# Editing a helical minibinder against a Jiangella heptad repeat protein

The starting design is a 65-residue minibinder with two helices, and the prediction gives it no settled place on its target. That target is a largely helical X-X-X-Leu-X-X-Gly heptad repeat-containing protein from Jiangella, possibly just one domain of it.

Target sequence: MRPRVFALAAALVLLAGCSSEESAETQWADGVCSAWNELSSDLRGVTDGLNVDSLSPEALDQLSSEITDRVDAVQASAENLAEAIADTPEGADQAIENAQQELGDEADDVRAGLDATGQAVQSLSGATTGQDITSALSDAQAALTQTGQALGTLGDTVAGYLSAADDTLRQAFDDAQSCQQTRTGGTSS

Starting binder: DREEDIREILKIVRKLIEYVDELAETSGDDALEIIKEAAKLLVLAEKLAEFMLIIERIEKKFRRR

This is the structural model for those sequences.
Amino acid sequence: MRPRVFALAAALVLLAGCSSEESAETQWADGVCSAWNELSSDLRGVTDGLNVDSLSPEALDQLSSEITDRVDAVQASAENLAEAIADTPEGADQAIENAQQELGDEADDVRAGLDATGQAVQSLSGATTGQDITSALSDAQAALTQTGQALGTLGDTVAGYLSAADDTLRQAFDDAQSCQQTRTGGTSS
Amino acid sequence: DREEDIREILKIVRKLIEYVDELAETSGDDALEIIKEAAKLLVLAEKLAEFMLIIERIEKKFRRR
Repeated sequence: MRPRVFALAAALVLLAGCSSEESAETQWADGVCSAWNELSSDLRGVTDGLNVDSLSPEALDQLSSEITDRVDAVQASAENLAEAIADTPEGADQAIENAQQELGDEADDVRAGLDATGQAVQSLSGATTGQDITSALSDAQAALTQTGQALGTLGDTVAGYLSAADDTLRQAFDDAQSCQQTRTGGTSS
Repeated sequence: DREEDIREILKIVRKLIEYVDELAETSGDDALEIIKEAAKLLVLAEKLAEFMLIIERIEKKFRRR
């Protein structure tokens, strides 16, 4: 038991056995899931408060600017997720090192897809013909498909660690509160 | 909630399609700039719909554990 000093039968505060001295692996897993949750929140937030009451040039410009700012937040959250994945504890178990490499590769795929989407949107700024616009939309759709597949793979991988066969990997993700918040309904008041 | 977000995205896309159709009858440099902005919004709207569906699926997997 990681907090051995808590072999006390203080079962009345038994949940404290998890909280007084989290393993470094659990702290890493918590960082990964926390970054995933922020990425998910930023993706949901892209449409918050948007109004499409008018399609005048001014309203479209304002709407485009607002969406662009929120997509930039998504990109920043994806970079933060990659940093959290990379920040494994020293001397981590081999299963943790394998998970870091797997998640890192998948986060790189997410970032590549977001970069390709940004490049396609940028090509709209240079468009001078309807065919230029159609080509840019096709490129953006391909990049969005790539990004969505990468996001799906990354999220599936994290969720799968909750039932991993390796005890250290499974326990790290199972004990991490950020990984469990949607499973138990959360305890936020 | 996710379904409401998806419906709002589709409403935006539908409005942009109508606007692009209207602009097809408009001439001049201003029409091209409006078409470019509408195209950017279409790309973003489709991206959001795809991402929201993926996130909903993954959150369901977290709950199944």

Every structure and outcome here is predicted, and nothing comes from a binding measurement. Each trial edits the current lead, meaning the best design so far, and is compared with it. Edited residues always belong to the binder.

## Trial 1: Phe62Gln

Phe62 lies near the end of the second helix, with no reliable contacts in the starting design. Replacing its aromatic ring with a polar amide is expected to reduce affinity. The binder remains unplaced, so contacts cannot explain the loss, and the edit is dropped.

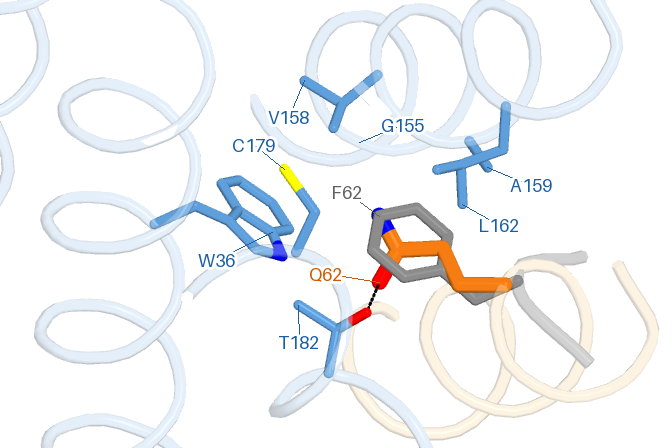
Phe62Gln near the target's Trp36, Val158 and Leu162, with the old side chain gray, the new one orange and target residues blue. Dashes in these pictures mark polar contacts in a single prediction; a bond that most other predictions lack is treated as absent in the text.

## Trial 2: Leu16Met + Arg57Tyr

Leu16 is in the first helix and Arg57 in the second, and neither has a known partner. Together the edits are expected to reduce affinity. The placement is still uncertain and their effects cannot be separated, so both are set aside.

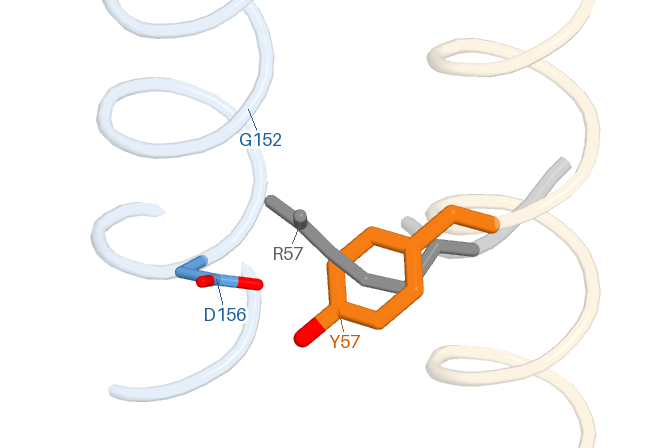
Arg57Tyr beside the target's Gly152 and Asp156.

## Trial 3: Lys15Arg + Phe62Arg

This trial puts an arginine in each helix, at positions without established contacts. Predicted affinity falls, and the starting design stays. The binder again finds no definite position, leaving the cause unclear.

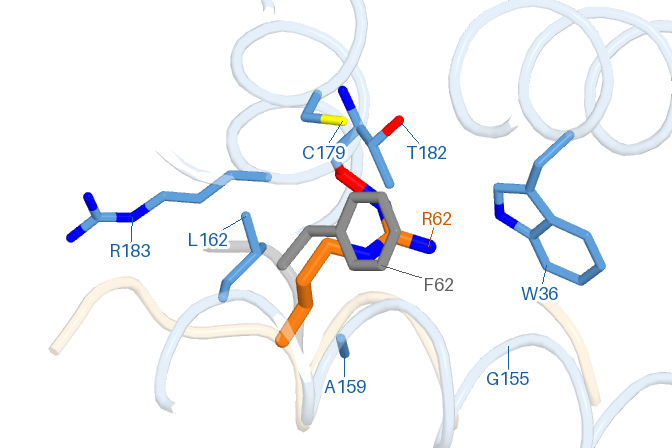
Phe62Arg near the target's Trp36, Leu162 and Arg183.

## Trial 4: Ile54Tyr

Ile54, in the second helix, also has no dependable partner. A larger, more polar tyrosine here is expected to reduce affinity and is not kept. No trustworthy interface emerges to show why.

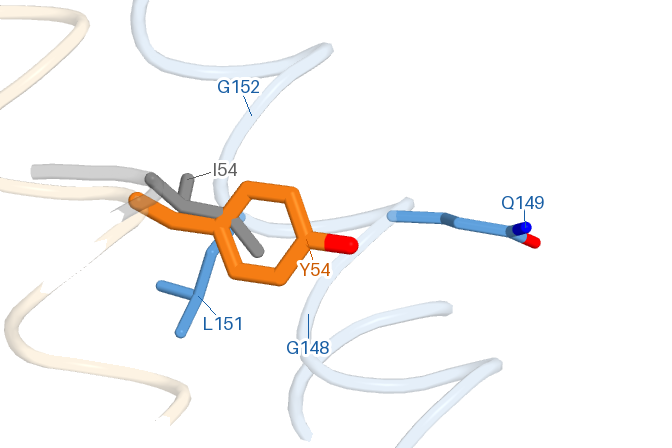
Ile54Tyr near the target's Gly148, Leu151 and Gly152.

## Trial 5: Ile9Lys + Asp21Lys

Two first-helix residues without defined contacts, one hydrophobic and one acidic, become lysines. The pair is expected to enhance affinity greatly, and this design becomes the current lead.

The binder now has a defined position. Lys9 rests against the target's Leu50 and hydrogen-bonds to its backbone and to Asn51, while Lys21 lies against the target's Leu137. Lysine offers both a hydrocarbon stem and a hydrogen-bonding tip, and added positive charge may suit this acidic target. Neither edit can be credited alone.

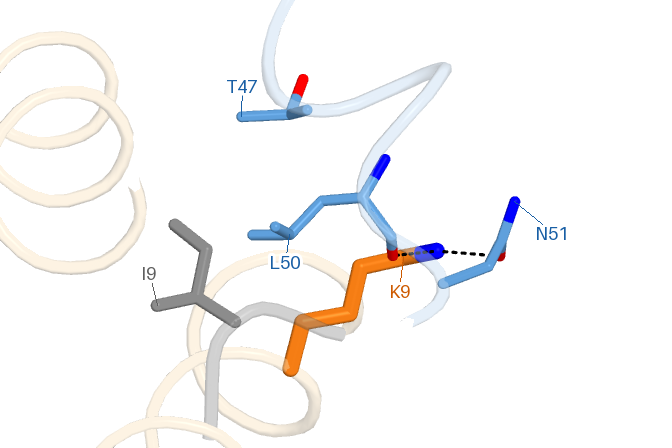
Ile9Lys with the target's Thr47, Leu50 and Asn51.

## Trial 6: Val43Ile

Val43, in the second helix, nestles against the target's Leu137 and Ala140. Adding a single carbon is expected to reduce affinity sharply, so valine stays.

Isoleucine keeps both partners, but the binder's Lys9, Leu16 and Tyr19 lose their packing against the target's loop at Leu50, Val52 and Leu55. Binder Glu37 also ends up near the like-charged target Asp61. The extra bulk probably nudges the binder out of its seat, which new contacts between Lys21 and the target's Ser138 do not offset.

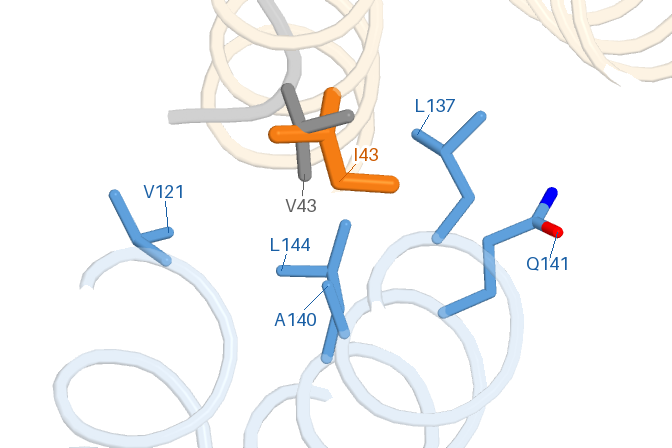
Val43Ile among the target's Val121, Leu137 and Ala140.

## Trial 7: Lys40Arg + Phe62His

In the current lead, Lys40 lies along the target's Val121 and Leu124, and Phe62 meets its Val158, Ala159, Leu162, Thr182 and Arg183. Changing both is expected to reduce affinity by a wide margin, and neither edit survives.

The binder loses its defined placement. Histidine may be too polar for that largely hydrophobic patch, though Arg40 could also be responsible.

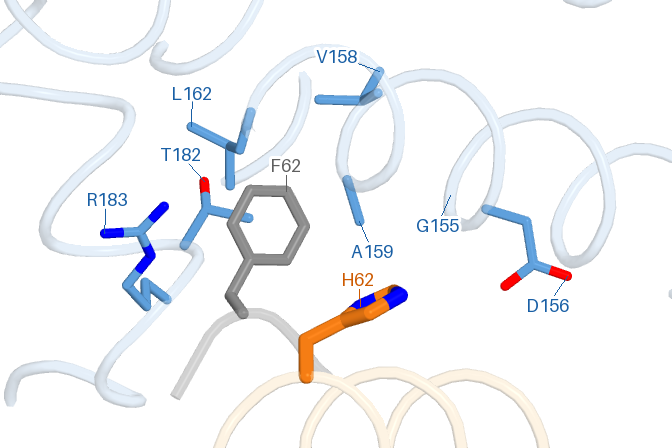
Phe62His near the target's Val158, Leu162 and Thr182.

## Trial 8: Lys36Glu + Ala49Gln

Both positions are in the second helix. Lys36 hydrogen-bonds to the backbone of the target's Ser125 and Ala127 and touches Ile133, while Ala49 only grazes the target's Thr47 and Leu50. The expected effect is reduced affinity, and the current lead stands.

Glu36 keeps a backbone bond to Ser125 and meets Leu124, but gives up Ala127 and Ile133. Gln49 presses against Leu50, which the binder's Lys9 no longer covers. Either the charge reversal or crowding at Leu50 could account for the loss.

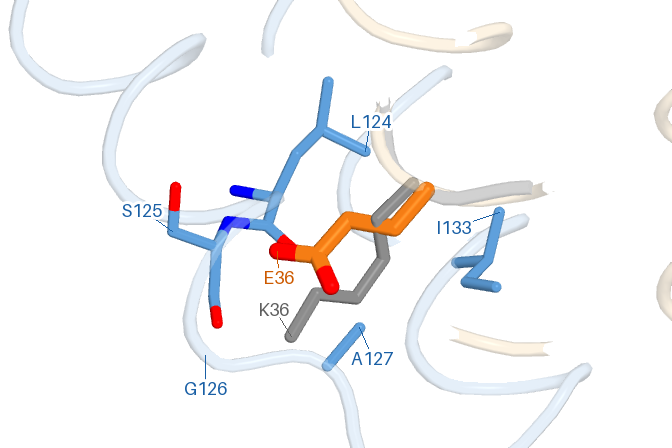
Lys36Glu beside the target's Ser125, Ala127 and Ile133.

## Trial 9: Ile58Phe

Late in the second helix, Ile58 fits against the target's Trp36, Gly152 and Gly155. Phenylalanine here is expected to reduce affinity substantially and is discarded.

The ring retains Trp36 and Gly155 but trades Gly152 for Thr182, and the binder's neighboring Phe62 loses the target's Val158. Glycines leave a shallow surface on a helix, and isoleucine seems to match its shape better.

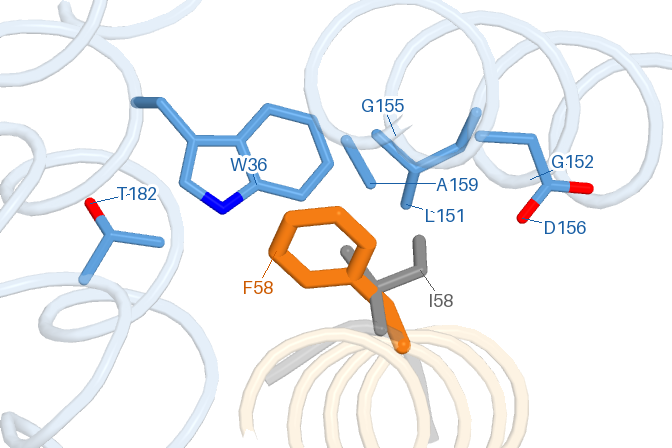
Ile58Phe near the target's Trp36, Gly152, Gly155 and Thr182.

## Trial 10: Ile35Tyr + Ile58Asp

Ile35 touches the target's Ile133, while Ile58 occupies the Trp36 patch toward the other end of the second helix. With both replaced, a large reduction in affinity is expected, so the isoleucines remain.

The binder's position becomes uncertain again. Aspartate would bring a negative charge to a nonpolar spot near the target's Asp156, a plausible penalty, but tyrosine's share is unknown.

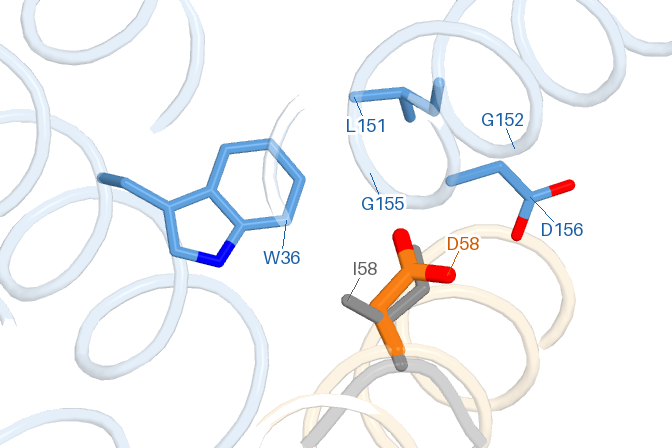
Ile58Asp near the target's Trp36, Gly155 and Asp156.

## Trial 11: Ile58Arg

Here arginine takes the place of Ile58 against the target's Trp36, Gly152 and Gly155. This is expected to reduce affinity markedly, and the current lead is unchanged.

Arg58 forms a salt bridge with the target's Asp156 and a backbone hydrogen bond to Gly152, but abandons Trp36 and Gly155. The binder's Glu46 and Glu59 also lose their hydrogen bonds to the target's Gln141 and Ser40. The new polar contacts apparently cannot replace a close hydrophobic fit.

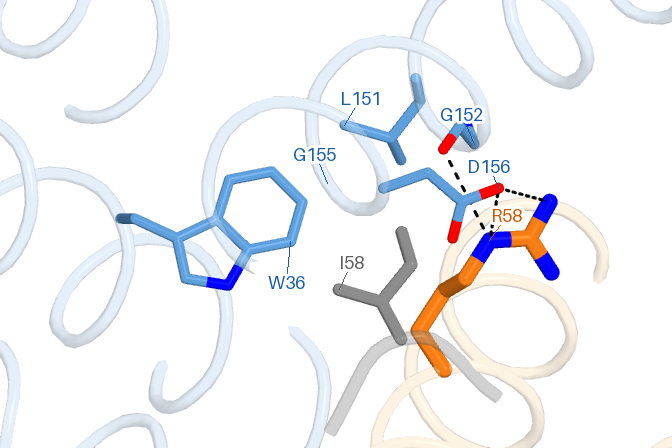
Ile58Arg with the target's Trp36, Gly152 and Asp156.

## Trial 12: Ile12His + Leu42Ala

Ile12, in the first helix, brushes the target's Val52 and Asp53. Leu42, in the second, lightly meets its Val52, Leu55 and Leu63. The combination is expected to reduce affinity and goes no further.

His12 settles against Val52, but Ala42 has no lasting contact, and the binder's Lys9 and Val20 lose packing against the same target loop. The old residues may help support that region, although their roles cannot be told apart.

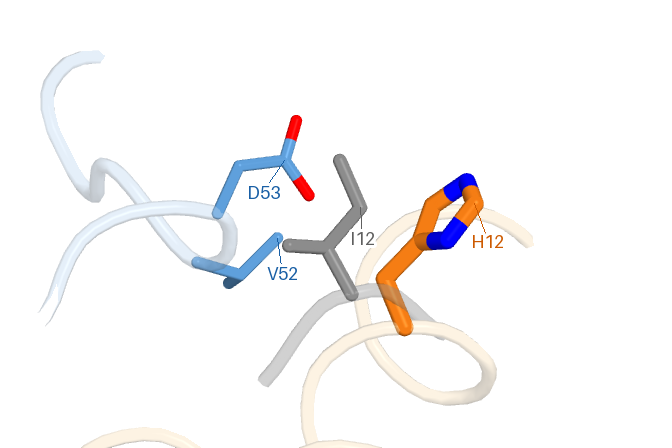
Ile12His beside the target's Val52 and Asp53.

## Trial 13: Lys47Ala

Lys47, midway along the second helix, leans on the target's Leu144. Trimming it to alanine is expected to enhance affinity, and the edit joins the current lead.

Ala47 still touches Leu144. The binder's Phe62 gains the target's Trp36, while its Arg63 and Arg65 lose contacts. A methyl group seems to be enough here, perhaps because it favors the helix and avoids confining a flexible, charged side chain.

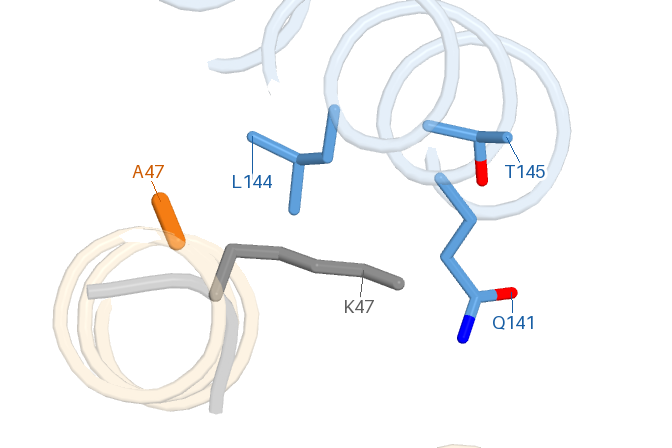
Lys47Ala near the target's Gln141, Leu144 and Thr145.

## Trial 14: Glu46Trp

Next door, Glu46 hydrogen-bonds to the target's Gln141 and lies against Leu144. Tryptophan in its place is expected to reduce affinity, so glutamate is retained.

The ring touches both residues, but the hydrogen bond is gone. The binder's Lys9 also loses its backbone bond to the target's Leu50, and Leu16 parts from Val52. Added bulk likely disturbs the fit while removing a useful polar link.

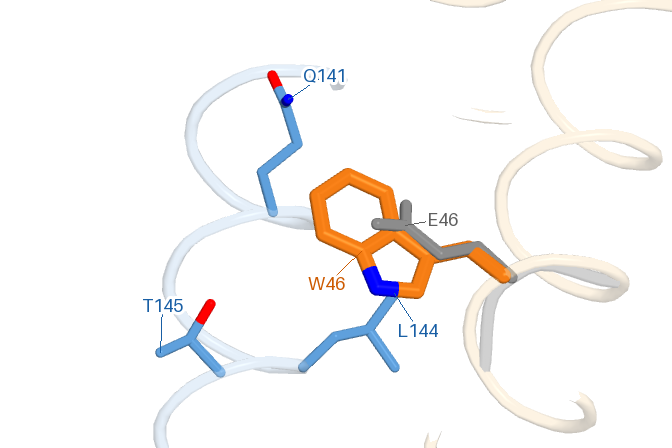
Glu46Trp against the target's Gln141 and Leu144.

## Trial 15: Leu16Lys

Leu16 reaches from the first helix to Val52 and Leu55 in the target's loop. Switching to lysine is expected to enhance affinity strongly, giving a new current lead.

Lys16 keeps both hydrophobic contacts and adds a hydrogen bond to the backbone of the target's Asp53. Its stem seems to do leucine's job while its tip anchors the loop, something the methionine tried earlier could not offer. Elsewhere, the binder's Ile34 and Leu42 gain packing against the target's Leu60 and Val52, though its Glu56 loses a salt bridge to the target's Arg44.

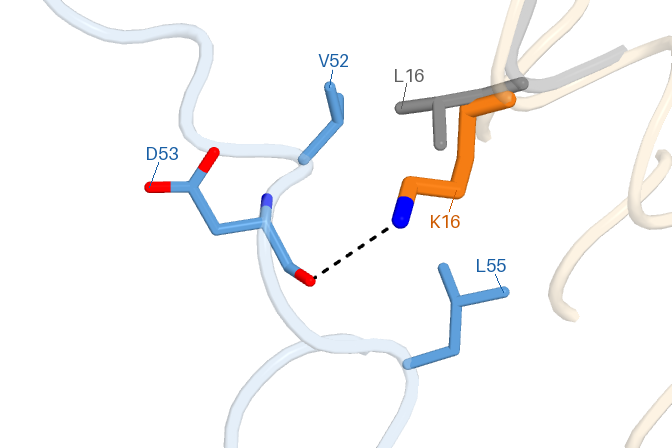
Leu16Lys with the target's Val52, Asp53 and Leu55.

## Trial 16: Ile58Phe + Phe62Gln

Ile58 now contacts the target's Trp36, Gly152, Gly155 and Asp156, with Phe62 on the adjoining patch around Val158 and Leu162. In effect, the edits move the ring back one helical turn. A steep reduction in affinity is expected, and both are rejected.

Phe58 holds only Gly155, and Gln62 just skims the target's Thr182. The whole binder shifts, pulling its Lys9 away from the target's Thr47 and Leu50. Each edit was predicted to be unfavorable alone, and together they appear to loosen this end of the interface.

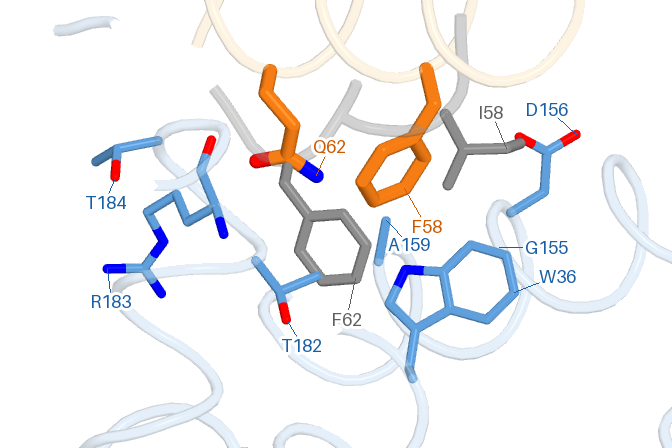
Ile58Phe + Phe62Gln near the target's Trp36, Gly155 and Thr182.

## Trial 17: Ala38Lys

Ala38, in the second helix, is tucked against the target's Leu55 and Leu60. Lengthening it to lysine is expected to reduce affinity, and alanine stays.

Lys38 keeps only Leu60, and the binder's Lys9 loses its grip on the target's Thr47 and Leu50. Binder Glu56 and Glu59 gain salt bridges to the target's Arg44, without rescuing the design. This spot probably lacks room for a long, charged side chain.

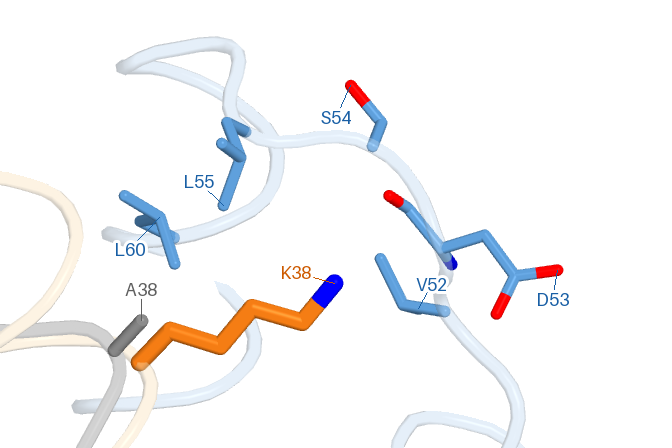
Ala38Lys near the target's Val52, Leu55 and Leu60.

## Trial 18: Ile58Phe + Glu59Val

Ile58 sits on the target's Trp36 patch, and Glu59 hydrogen-bonds to the target's Ser40. Replacing the pair is expected to reduce affinity considerably, so the current lead holds.

Phe58 touches the target's Trp36, Gly155 and Val158 but loses Gly152 and Asp156. Val59 cannot make the hydrogen bond and hardly reaches Ser40, and the binder's Lys9 again leaves the target's Leu50. Ile58Phe alone gave a large predicted loss earlier, so valine's contribution is uncertain.

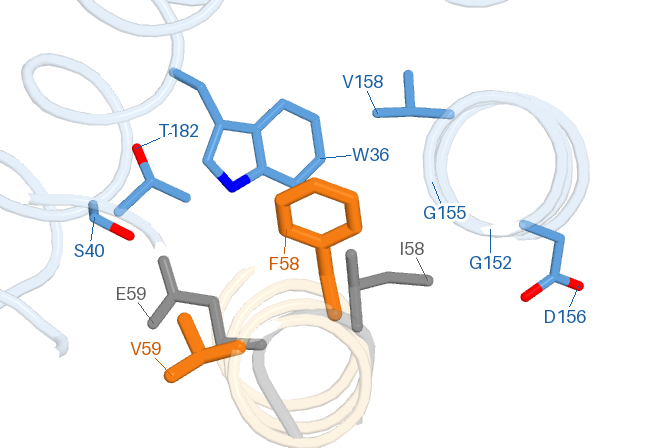
Ile58Phe + Glu59Val near the target's Trp36, Ser40 and Gly155.

## The final design and what the target wants

The best design overall comes from trial 15 and carries Ile9Lys + Leu16Lys + Asp21Lys + Lys47Ala. It has a confidently predicted interface and is expected to bind far more strongly than the start.

Final binder: DREEDIREKLKIVRKKIEYVKELAETSGDDALEIIKEAAKLLVLAEALAEFMLIIERIEKKFRRR

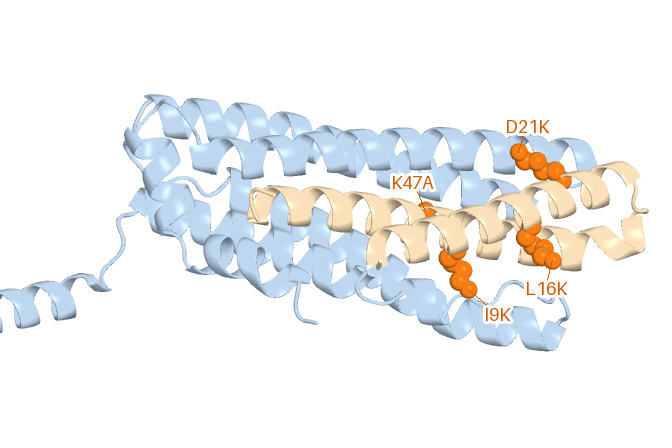
The final complex, with the target pale blue, the binder pale orange and side chains that differ from the start as orange spheres.

On the binder's first helix, the predictions favor side chains that can both pack and donate a hydrogen bond. Lys9 and Lys16 grip the target's loop from Leu50 to Leu55, bonding to its backbone. Lys21 lies against the target's Thr134 and Leu137 and bonds to Gln141.

Along the second helix, they favor closely sized nonpolar residues: alanine at 38 and 47, valine at 43, and isoleucine at 58 against the target's Trp36, Gly152 and Gly155. Phe62 suits the patch around the target's Val158 and Leu162. The binder's Leu41, Leu44, Leu48, Phe51, Met52 and Ile55 supply further packing, though none was varied. Glu46 provides a favored hydrogen bond to the target's Gln141, and Lys36 and Glu59 add polar links that were tested only in paired edits.

The predictions disfavor extra bulk at binder positions 38, 43, 46 and 58, and polar replacements for Ile58 or Phe62. Above all, they favor preserving the hold on the target's loop and the Trp36 patch, even where an edit offers a new salt bridge in exchange.